Designing a minibinder for a Trm112p-like protein

An arginine directly after the opening methionine marks one edge of a site on the Trm112p-like protein from Heterotrichida. Beside it lie leucine-rich helical segments and loops with exposed backbone. The binder is a helical miniprotein of 64 residues.

Target sequence: MRLLTHNLLMCNLKTCAGQNFPLALQANEISEENTEFNLVLTQKMLGKLDWKAFHRVADSLGHTLPEELTPEDQNNDELMQRLHHLLFNIVVLSGTLTCQSCGRAYPIDKGIPNMLLEDSEEA

Starting binder: VRRRRRSRRSRRRRRRRLIRRLRRLIRKGSKHQGILKELVNLAEQGAMRPEHLDVLEDVIKAAQ

Backbone model:
């Protein structure tokens, strides 16, 4: 699971009445993939991220980021390369995503978060 | 109620088209295999917010 993906996920339980985003991440195994840097894609993703959620999850993995992005930051090549790396190259291979409102846990196995619900879990 | 029903159908059709485009890029051997497969899996699970279809489209354009 990439950190871009983490920013897209929410708790799917029908009975979850509280804040269903972001999910709390407990990462057990992390790998790094080497992908070609794409400035335009990185800039576009920054415009669509919930920055507070992204900053929090990155910090939990030991990565320090600015609390707020400024327009000038998009011209900071070092920062854009770091954000590309965090968004696309870091892969959580195993771990747990937990809804902080209802406590529902979703496993991450082989880099894939399993967000599927059983019929009994939807009731 | 009719407007909400039409919007849901339009989003479902757009999502299906975007999944097909993602899968085509995977079959063609795109350099972005990891993120493409991850996004297909999430979209098929219904695990992403409906407003995030623009994210799928931006990744597709970058991987073309």
């Amino acid at each position: 699971m990439r950190l871009l993906t983490h920013n897209l996920l929410m708790c799917n339980l029908k009975t979850c009445a509280g804040q269903n985003f972001p999910l709390a991440l407990q990462a057990n195994e992390i790998s790094e993939e080497n992908t070609e840097f794409n400035l335009v894609l990185t800039q576009k993703m920054l415009g669509k991220l919930d920055w507070k959620a992204f900053h929090r999850v990155a910090d939990s993995l030991g990565h320090t980021l600015p609390e707020e992005l400024t327009p000038e930051d998009q011209n900071n090549d070092e920062l854009m390369q770091r954000l590309h790396h965090l968004l696309f190259n870091i892969v959580v291979l195993s771990g747990t995503l937990t809804c902080q409102s209802c406590g529902r846990a979703y496993p991450i196995d082989k880099g894939i978060p399993n967000m599927l619900l059983e019929d009994s879990e939807e009731a | 109620v009719r407007r909400r029903r039409r919007s849901r159908r339009s989003r479902r059709r757009r999502r299906r088209r975007l999944i097909r485009r993602l899968r085509r890029l995977i079959r063609k051997g795109s350099k972005h295999q990891g993120i493409l497969k991850e996004l297909v899996n999430l979209a098929e699970q219904g695990a992403m917010r409906p407003e995030h279809l623009d994210v799928l489209e931006d990744v597709i354009k970058a991987a073309q």

All structures here are computed, as is every gain or loss in binding, and none has been checked by experiment. Each variant is built on the best design so far, the incumbent, and compared with it. Changes are always to the binder.

1. What follows from changing glutamate 38 to alanine and alanine 47 to glycine? Glu38, in the second helix, packs on target Met1 and Arg2, forms a salt bridge with Arg2, and hydrogen-bonds to the Arg2 backbone and Thr5. Ala47, in a loop, rests on target Met115. The variant is a poorer predicted binder and is dropped. Both smaller residues only graze the target, so either lost anchor could be responsible.

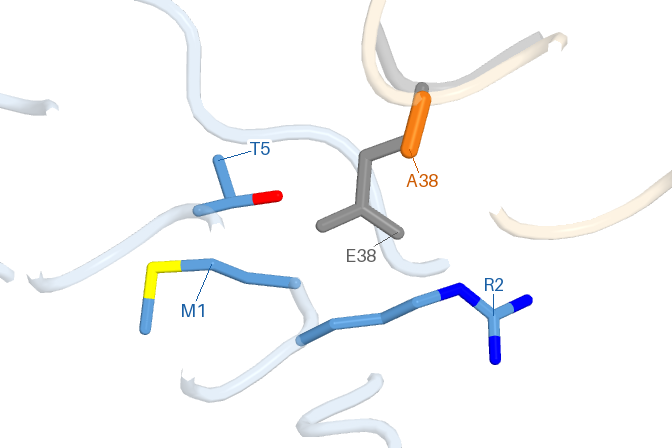
Glutamate 38 to alanine beside target Met1, Arg2 and Thr5, with the old side chain gray, the new one orange and the target's residues blue. In every panel, a dashed line is a polar contact in that particular model; the text follows the consensus of the predictions, so the two can differ.

2. How does the design fare with histidine 32 to tyrosine and glycine 46 to aspartate? Both sit in loops, where His32 has no lasting contact and Gly46 brushes target Asn12. The modelled interface improves, making this the incumbent. Tyr32 packs on target Thr35 and Glu36 and hydrogen-bonds to Asn38 and the Glu36 backbone, while Asp46 still only brushes Asn12. The longer, hydroxyl-tipped ring is the likelier contributor.

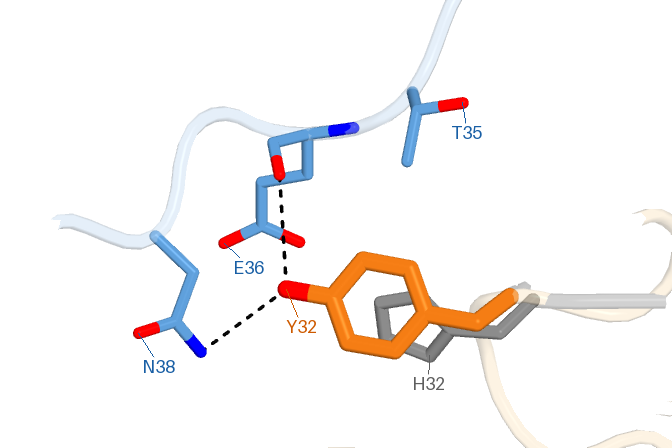
Histidine 32 to tyrosine, with target Thr35, Glu36 and Asn38.

3. What about aspartate 46 back to glycine, with histidine 52 to lysine? In the incumbent, these loop residues lightly touch target Asn12 and Leu8, respectively. The variant is predicted to bind more tightly, and both changes are kept. Lys52 lies against target Leu8 and hydrogen-bonds to the Lys48 backbone, a good use of a long carbon chain ending in an amine. Tyr32 evidently does not need Asp46, though the reversal may share the credit here.

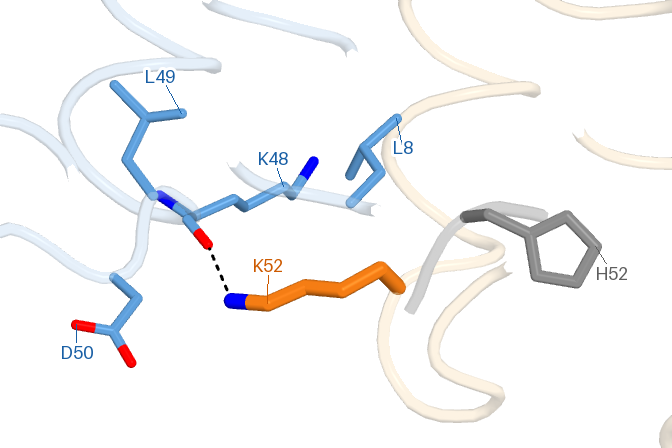
Histidine 52 to lysine, with target Leu8, Lys48, Leu49 and Asp50.

4. What happens with glutamate 38 to tyrosine and lysine 52 to aspartate? Glu38 holds target Met1, Arg2 and Thr5, and Lys52 meets Leu8 and the Lys48 backbone. The modelled interface deteriorates sharply, and the incumbent stays. No reliable binding arrangement emerges, so the new contacts are unknown. Plausibly a ring cannot replace the carboxylate, and a short acid cannot donate the lysine's hydrogen bond.

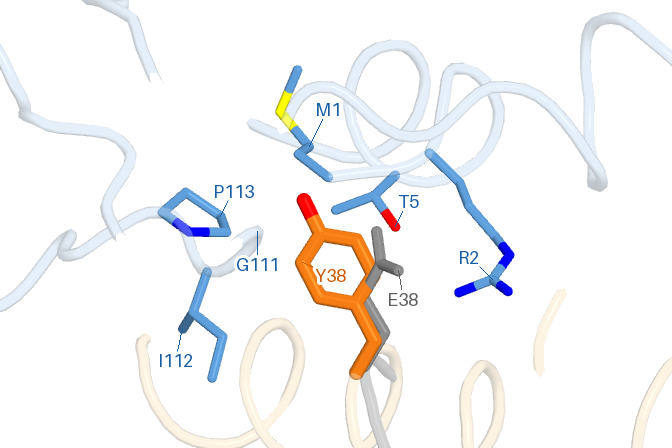
Glutamate 38 to tyrosine, overlaid on the earlier design's pose, near target Met1, Arg2 and Thr5.

5. What comes of leucine 42 to alanine and methionine 48 to isoleucine? Leu42, in the second helix, packs on target Leu8 and Leu9, and Met48, in the following loop, on Leu8. The result is a better predicted binder and becomes the incumbent. The new residues hardly touch the target, and Tyr32 leaves target Glu36. However, binder Ile35 gains target Leu4, and binder Asn41 reaches target Ile112 and the Pro113 backbone. Less bulk may let the helix settle differently, though neither change is isolated.

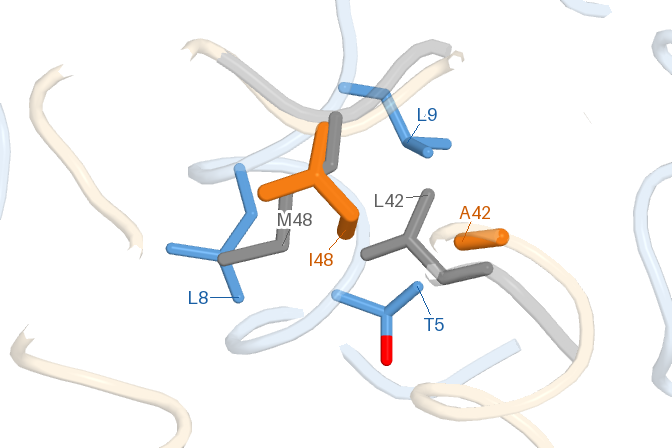
Leucine 42 to alanine and methionine 48 to isoleucine, with target Thr5, Leu8 and Leu9.

6. What is the effect of glutamate 38 to aspartate and alanine 47 to valine? Glu38 bonds to target Arg2 and Thr5, while Ala47 packs on Met115 and pairs backbone to backbone with Met10. Predicted binding is about the same, and the incumbent stands. Val47 keeps the alanine's contacts. Asp38 loses the salt bridge but still hydrogen-bonds to the Arg2 backbone and Thr5, suggesting that these bonds matter more than the charge pairing.

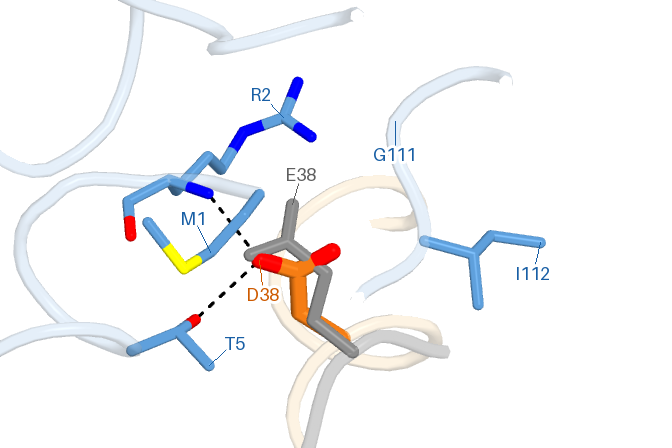
Glutamate 38 to aspartate, with target Met1, Arg2 and Thr5.

7. Where do tyrosine 32 to leucine and glutamate 38 to alanine lead? Tyr32 packs on target Thr35 and hydrogen-bonds to Asn38, and Glu38 engages Met1, Arg2 and Thr5. The pair is expected to hurt and is not kept. Leu32 merely skims target Leu41, Ala38 skims Thr5, and binder Asn41 loses its contacts. Neither new side chain can hydrogen-bond, which probably explains the loss.

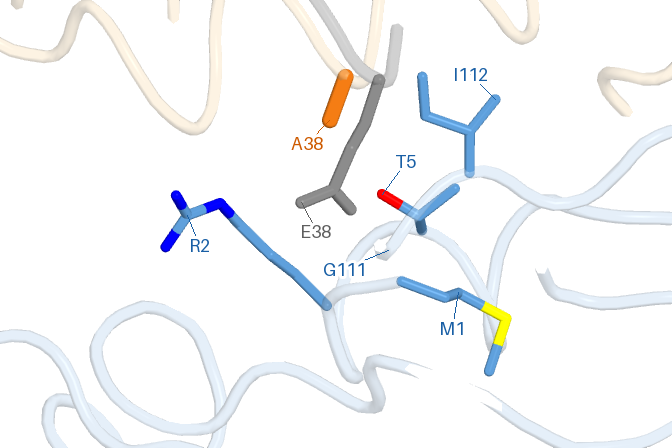
Glutamate 38 to alanine, with target Met1, Arg2, Thr5 and Ile112.

8. How do lysine 31 to isoleucine and isoleucine 35 to threonine compare? Lys31, in a loop, grazes target Glu36, while Ile35, in the second helix, packs on Arg2 and Leu4. The modelled interface is neither better nor worse, so nothing is adopted. Ile31 stays peripheral. Thr35 hydrogen-bonds to target Arg2 and packs on Phe88, apparently an even trade at a spot with both polar and oily partners.

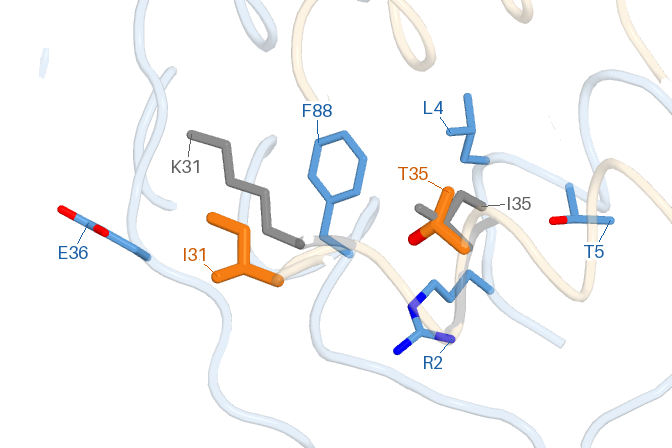
Isoleucine 35 to threonine and lysine 31 to isoleucine, with target Arg2, Leu4, Glu36 and Phe88.

9. What do lysine 52 to arginine and alanine 62 to proline do? Lys52 contacts target Leu8 and the Lys48 backbone, and Ala62, late in the third helix, rests on target Leu41. The variant is predicted to bind far more weakly and is discarded. Arg52 keeps the lysine's contacts and adds target Asn7 and Leu49, and Pro62 still meets Leu41, so these contacts do not explain the drop. Proline may distort the helix, or Arg52 may displace binder Arg49, which loses target Asn7 and Leu9.

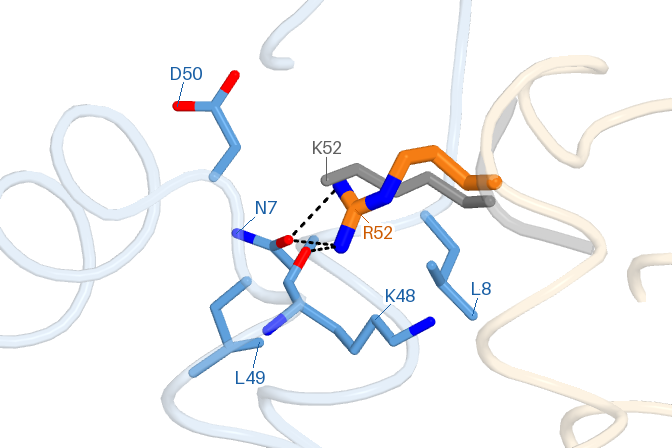
Lysine 52 to arginine, with target Asn7, Leu8, Lys48 and Leu49.

10. What results from glutamate 38 to leucine and arginine 49 to lysine? Glu38 bonds to target Arg2 and Thr5. Arg49, in the loop, packs on target Leu8, Leu9, Met10 and Phe21, bonds to the Asn7 and Leu8 backbones, and forms a salt bridge with Asp50. The modelled interface deteriorates, leaving the incumbent in place. Leu38 packs on target Met1, Arg2 and Ile112 without hydrogen bonds. Lys49 retains only Met10, Phe21 and the Leu8 backbone bond. Lost polar contacts at either position could be the cause.

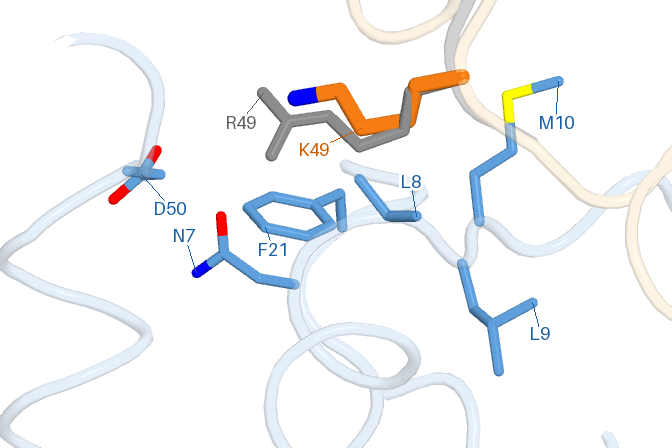
Arginine 49 to lysine, with target Asn7, Leu8, Met10, Phe21 and Asp50.

11. What about arginine 12 to lysine and glutamine 45 to lysine? Arg12, in the first helix, has no regular partner on the target. Gln45, in the second, packs on target Met115 and Leu116 and hydrogen-bonds to the Met115 backbone. Predicted binding holds level, and the incumbent remains. Lys12 also makes no lasting contact. Lys45 loses the Met115 bond but keeps the packing, and its backbone bonds to target Asn12, so a long side chain may be enough here.

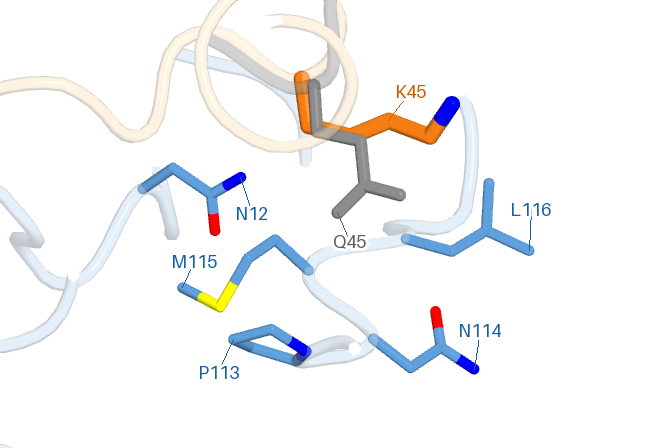
Glutamine 45 to lysine, with target Asn12, Met115 and Leu116.

12. How does the binder respond to isoleucine 48 to valine and arginine 49 to histidine? Ile48 brushes target Leu8 and Met10, whereas Arg49 spans Asn7 through Met10, Phe21 and Asp50. The changes are expected to make little difference and are not carried forward. Val48 touches as lightly as before, and His49 keeps just the Leu8 backbone bond and Met10 packing. The arginine's other contacts seem dispensable, pointing to Leu38 as the likelier problem in variant 10.

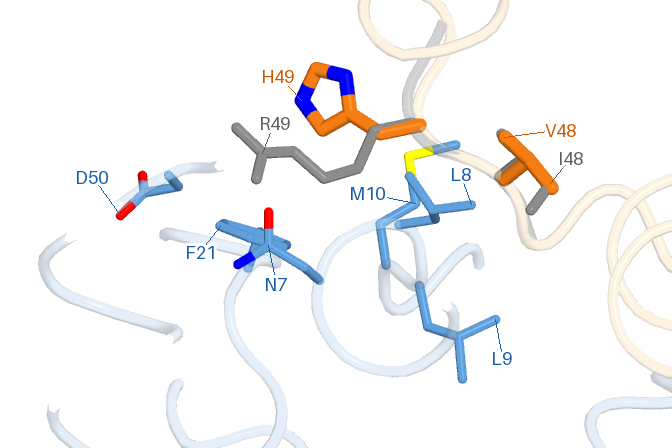
Arginine 49 to histidine and isoleucine 48 to valine, with target Leu8, Met10, Phe21 and Asp50.

13. What follows from glutamate 51 to aspartate and aspartate 54 to glutamate? Glu51, in the loop, grazes target Phe21, and Asp54, in the third helix, grazes target Lys48. The variant is a comparable predicted binder, so the incumbent continues. Asp51 falls out of contact, while the longer Glu54 packs on Lys48 as binder Val55 leaves it. Both changes preserve charge and seem only to shuffle marginal contacts.

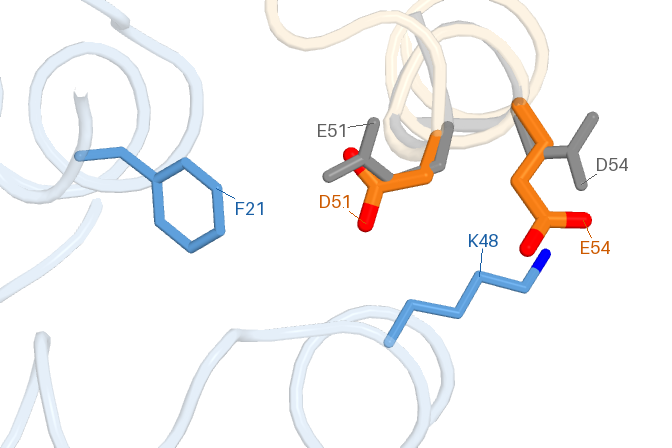
Aspartate 54 to glutamate and glutamate 51 to aspartate, with target Phe21 and Lys48.

14. What happens when glutamate 38 to tyrosine joins arginine 49 to histidine? Glu38 bonds to target Arg2 and Thr5, and Arg49 contacts Asn7 through Met10, Phe21 and Asp50. This is a much poorer predicted binder, and it is dropped. Tyr38 packs on target Arg2, Val91 and Gly111 but forms no hydrogen bonds. His49 behaves as in variant 12, where it was tolerated, so the tyrosine is the probable cause.

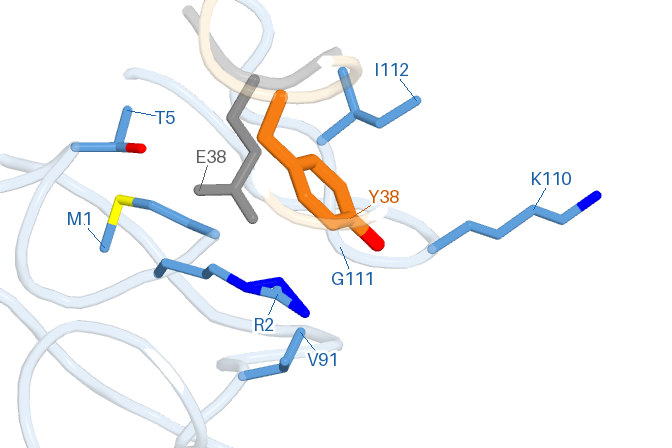
Glutamate 38 to tyrosine, with target Arg2, Thr5, Val91 and Gly111.

15. What comes of glutamate 38 to threonine and alanine 47 to leucine? Glu38 holds target Met1, Arg2 and Thr5, and Ala47 meets Met115 and the Met10 backbone. The pair is expected to hurt badly, and the incumbent stays. Thr38 packs on target Thr5 and Pro113, but its hydroxyl, perhaps too short in reach, replaces none of the carboxylate's bonds. Leu47 keeps the old contacts and adds target Asn12, which binder Gly46 loses, so crowding may also contribute.

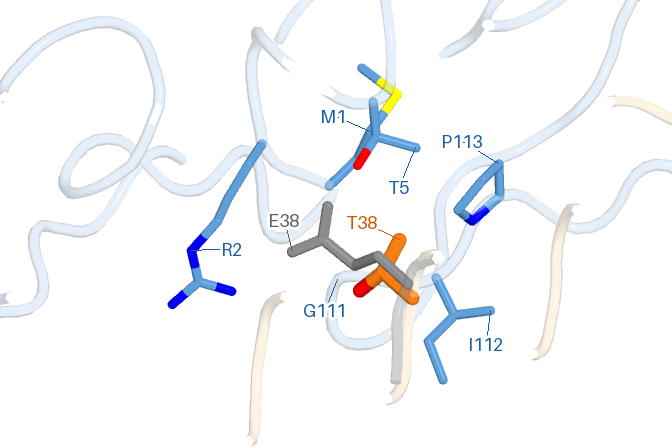
Glutamate 38 to threonine, with target Arg2, Thr5 and Pro113.

16. What is the effect of lysine 31 to glutamate with isoleucine 35 to threonine? Lys31 lightly touches target Glu36, and Ile35 lies on Arg2 and Leu4. The modelled interface is essentially unchanged in quality, and neither change is kept. Thr35 again finds target Arg2 and Phe88. Glu31 packs on target Thr35 and Glu36 and bonds to the Glu36 backbone, gains that repulsion between the glutamates may cancel.

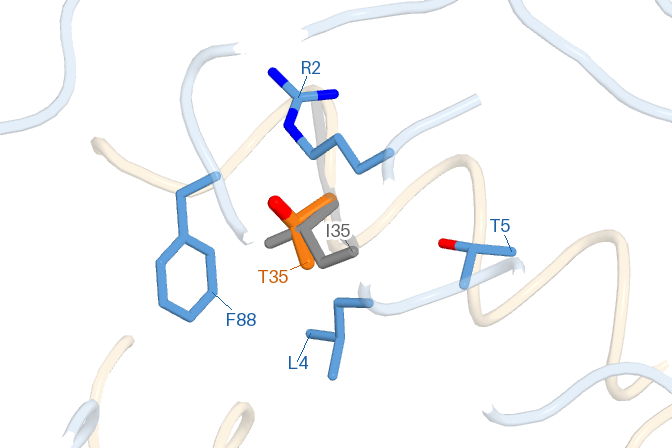
Isoleucine 35 to threonine, with target Arg2, Leu4 and Phe88.

17. How does the design fare with glutamate 38 to alanine and aspartate 58 to valine? Glu38 bonds to target Arg2 and Thr5. Asp58, in the third helix, packs on target Lys44, Met45 and Lys48, forming a salt bridge with the last. The variant is predicted to bind more weakly and is set aside. Val58 keeps the packing without the salt bridge, and Ala38 scarcely reaches the target. Every variant with Ala38 does worse, so the valine's own cost is uncertain.

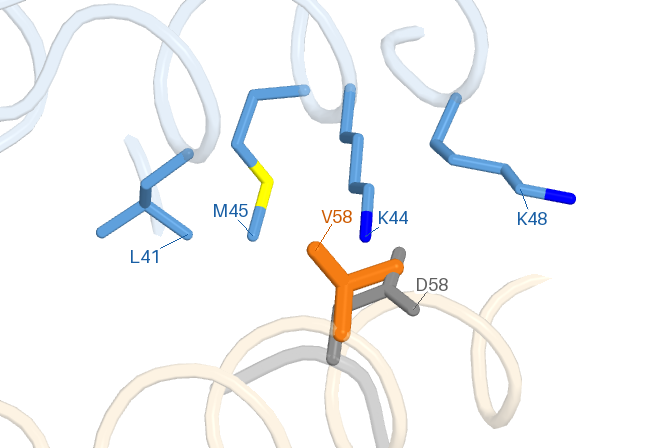
Aspartate 58 to valine, with target Leu41, Lys44, Met45 and Lys48.

The best design is variant 5, carrying histidine 32 to tyrosine, leucine 42 to alanine, methionine 48 to isoleucine and histidine 52 to lysine. It is a far better predicted binder than the start, and its interface is modelled with confidence.

Final binder: VRRRRRSRRSRRRRRRRLIRRLRRLIRKGSKYQGILKELVNAAEQGAIRPEKLDVLEDVIKAAQ

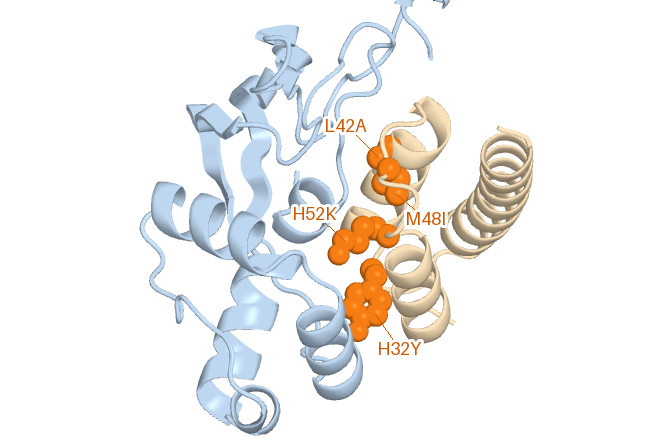
The whole final complex, with the target pale blue, the binder pale orange and side chains that differ from the start as orange spheres.

The predictions most clearly favor a carboxylate at binder position 38, glutamate or aspartate, hydrogen-bonded to target Thr5 and the Arg2 backbone. They also favor Tyr32 against target Thr35 and Asn38, Lys52 against target Leu8 and the Lys48 backbone, and the compact pair Ala42 and Ile48. Since changes come in pairs, credit to any single residue remains an inference.

The binder's loop pairs backbones with target Met10 and Leu8 through positions 47 and 49, accepting alanine or valine at the first and arginine or histidine at the second. Position 35 takes isoleucine or threonine, position 45 takes glutamine or lysine, and position 31 is permissive. Binder Val55, Asp58 and Ala62 cover the target helix from Leu41 to Lys48.

The predictions argue against alanine, leucine, threonine or tyrosine at position 38, and against Arg52 combined with Pro62. Leu32, Gly47, Leu47, Lys49, Asp52 and Val58 remain unresolved, since each appears only alongside the loss of the carboxylate at 38.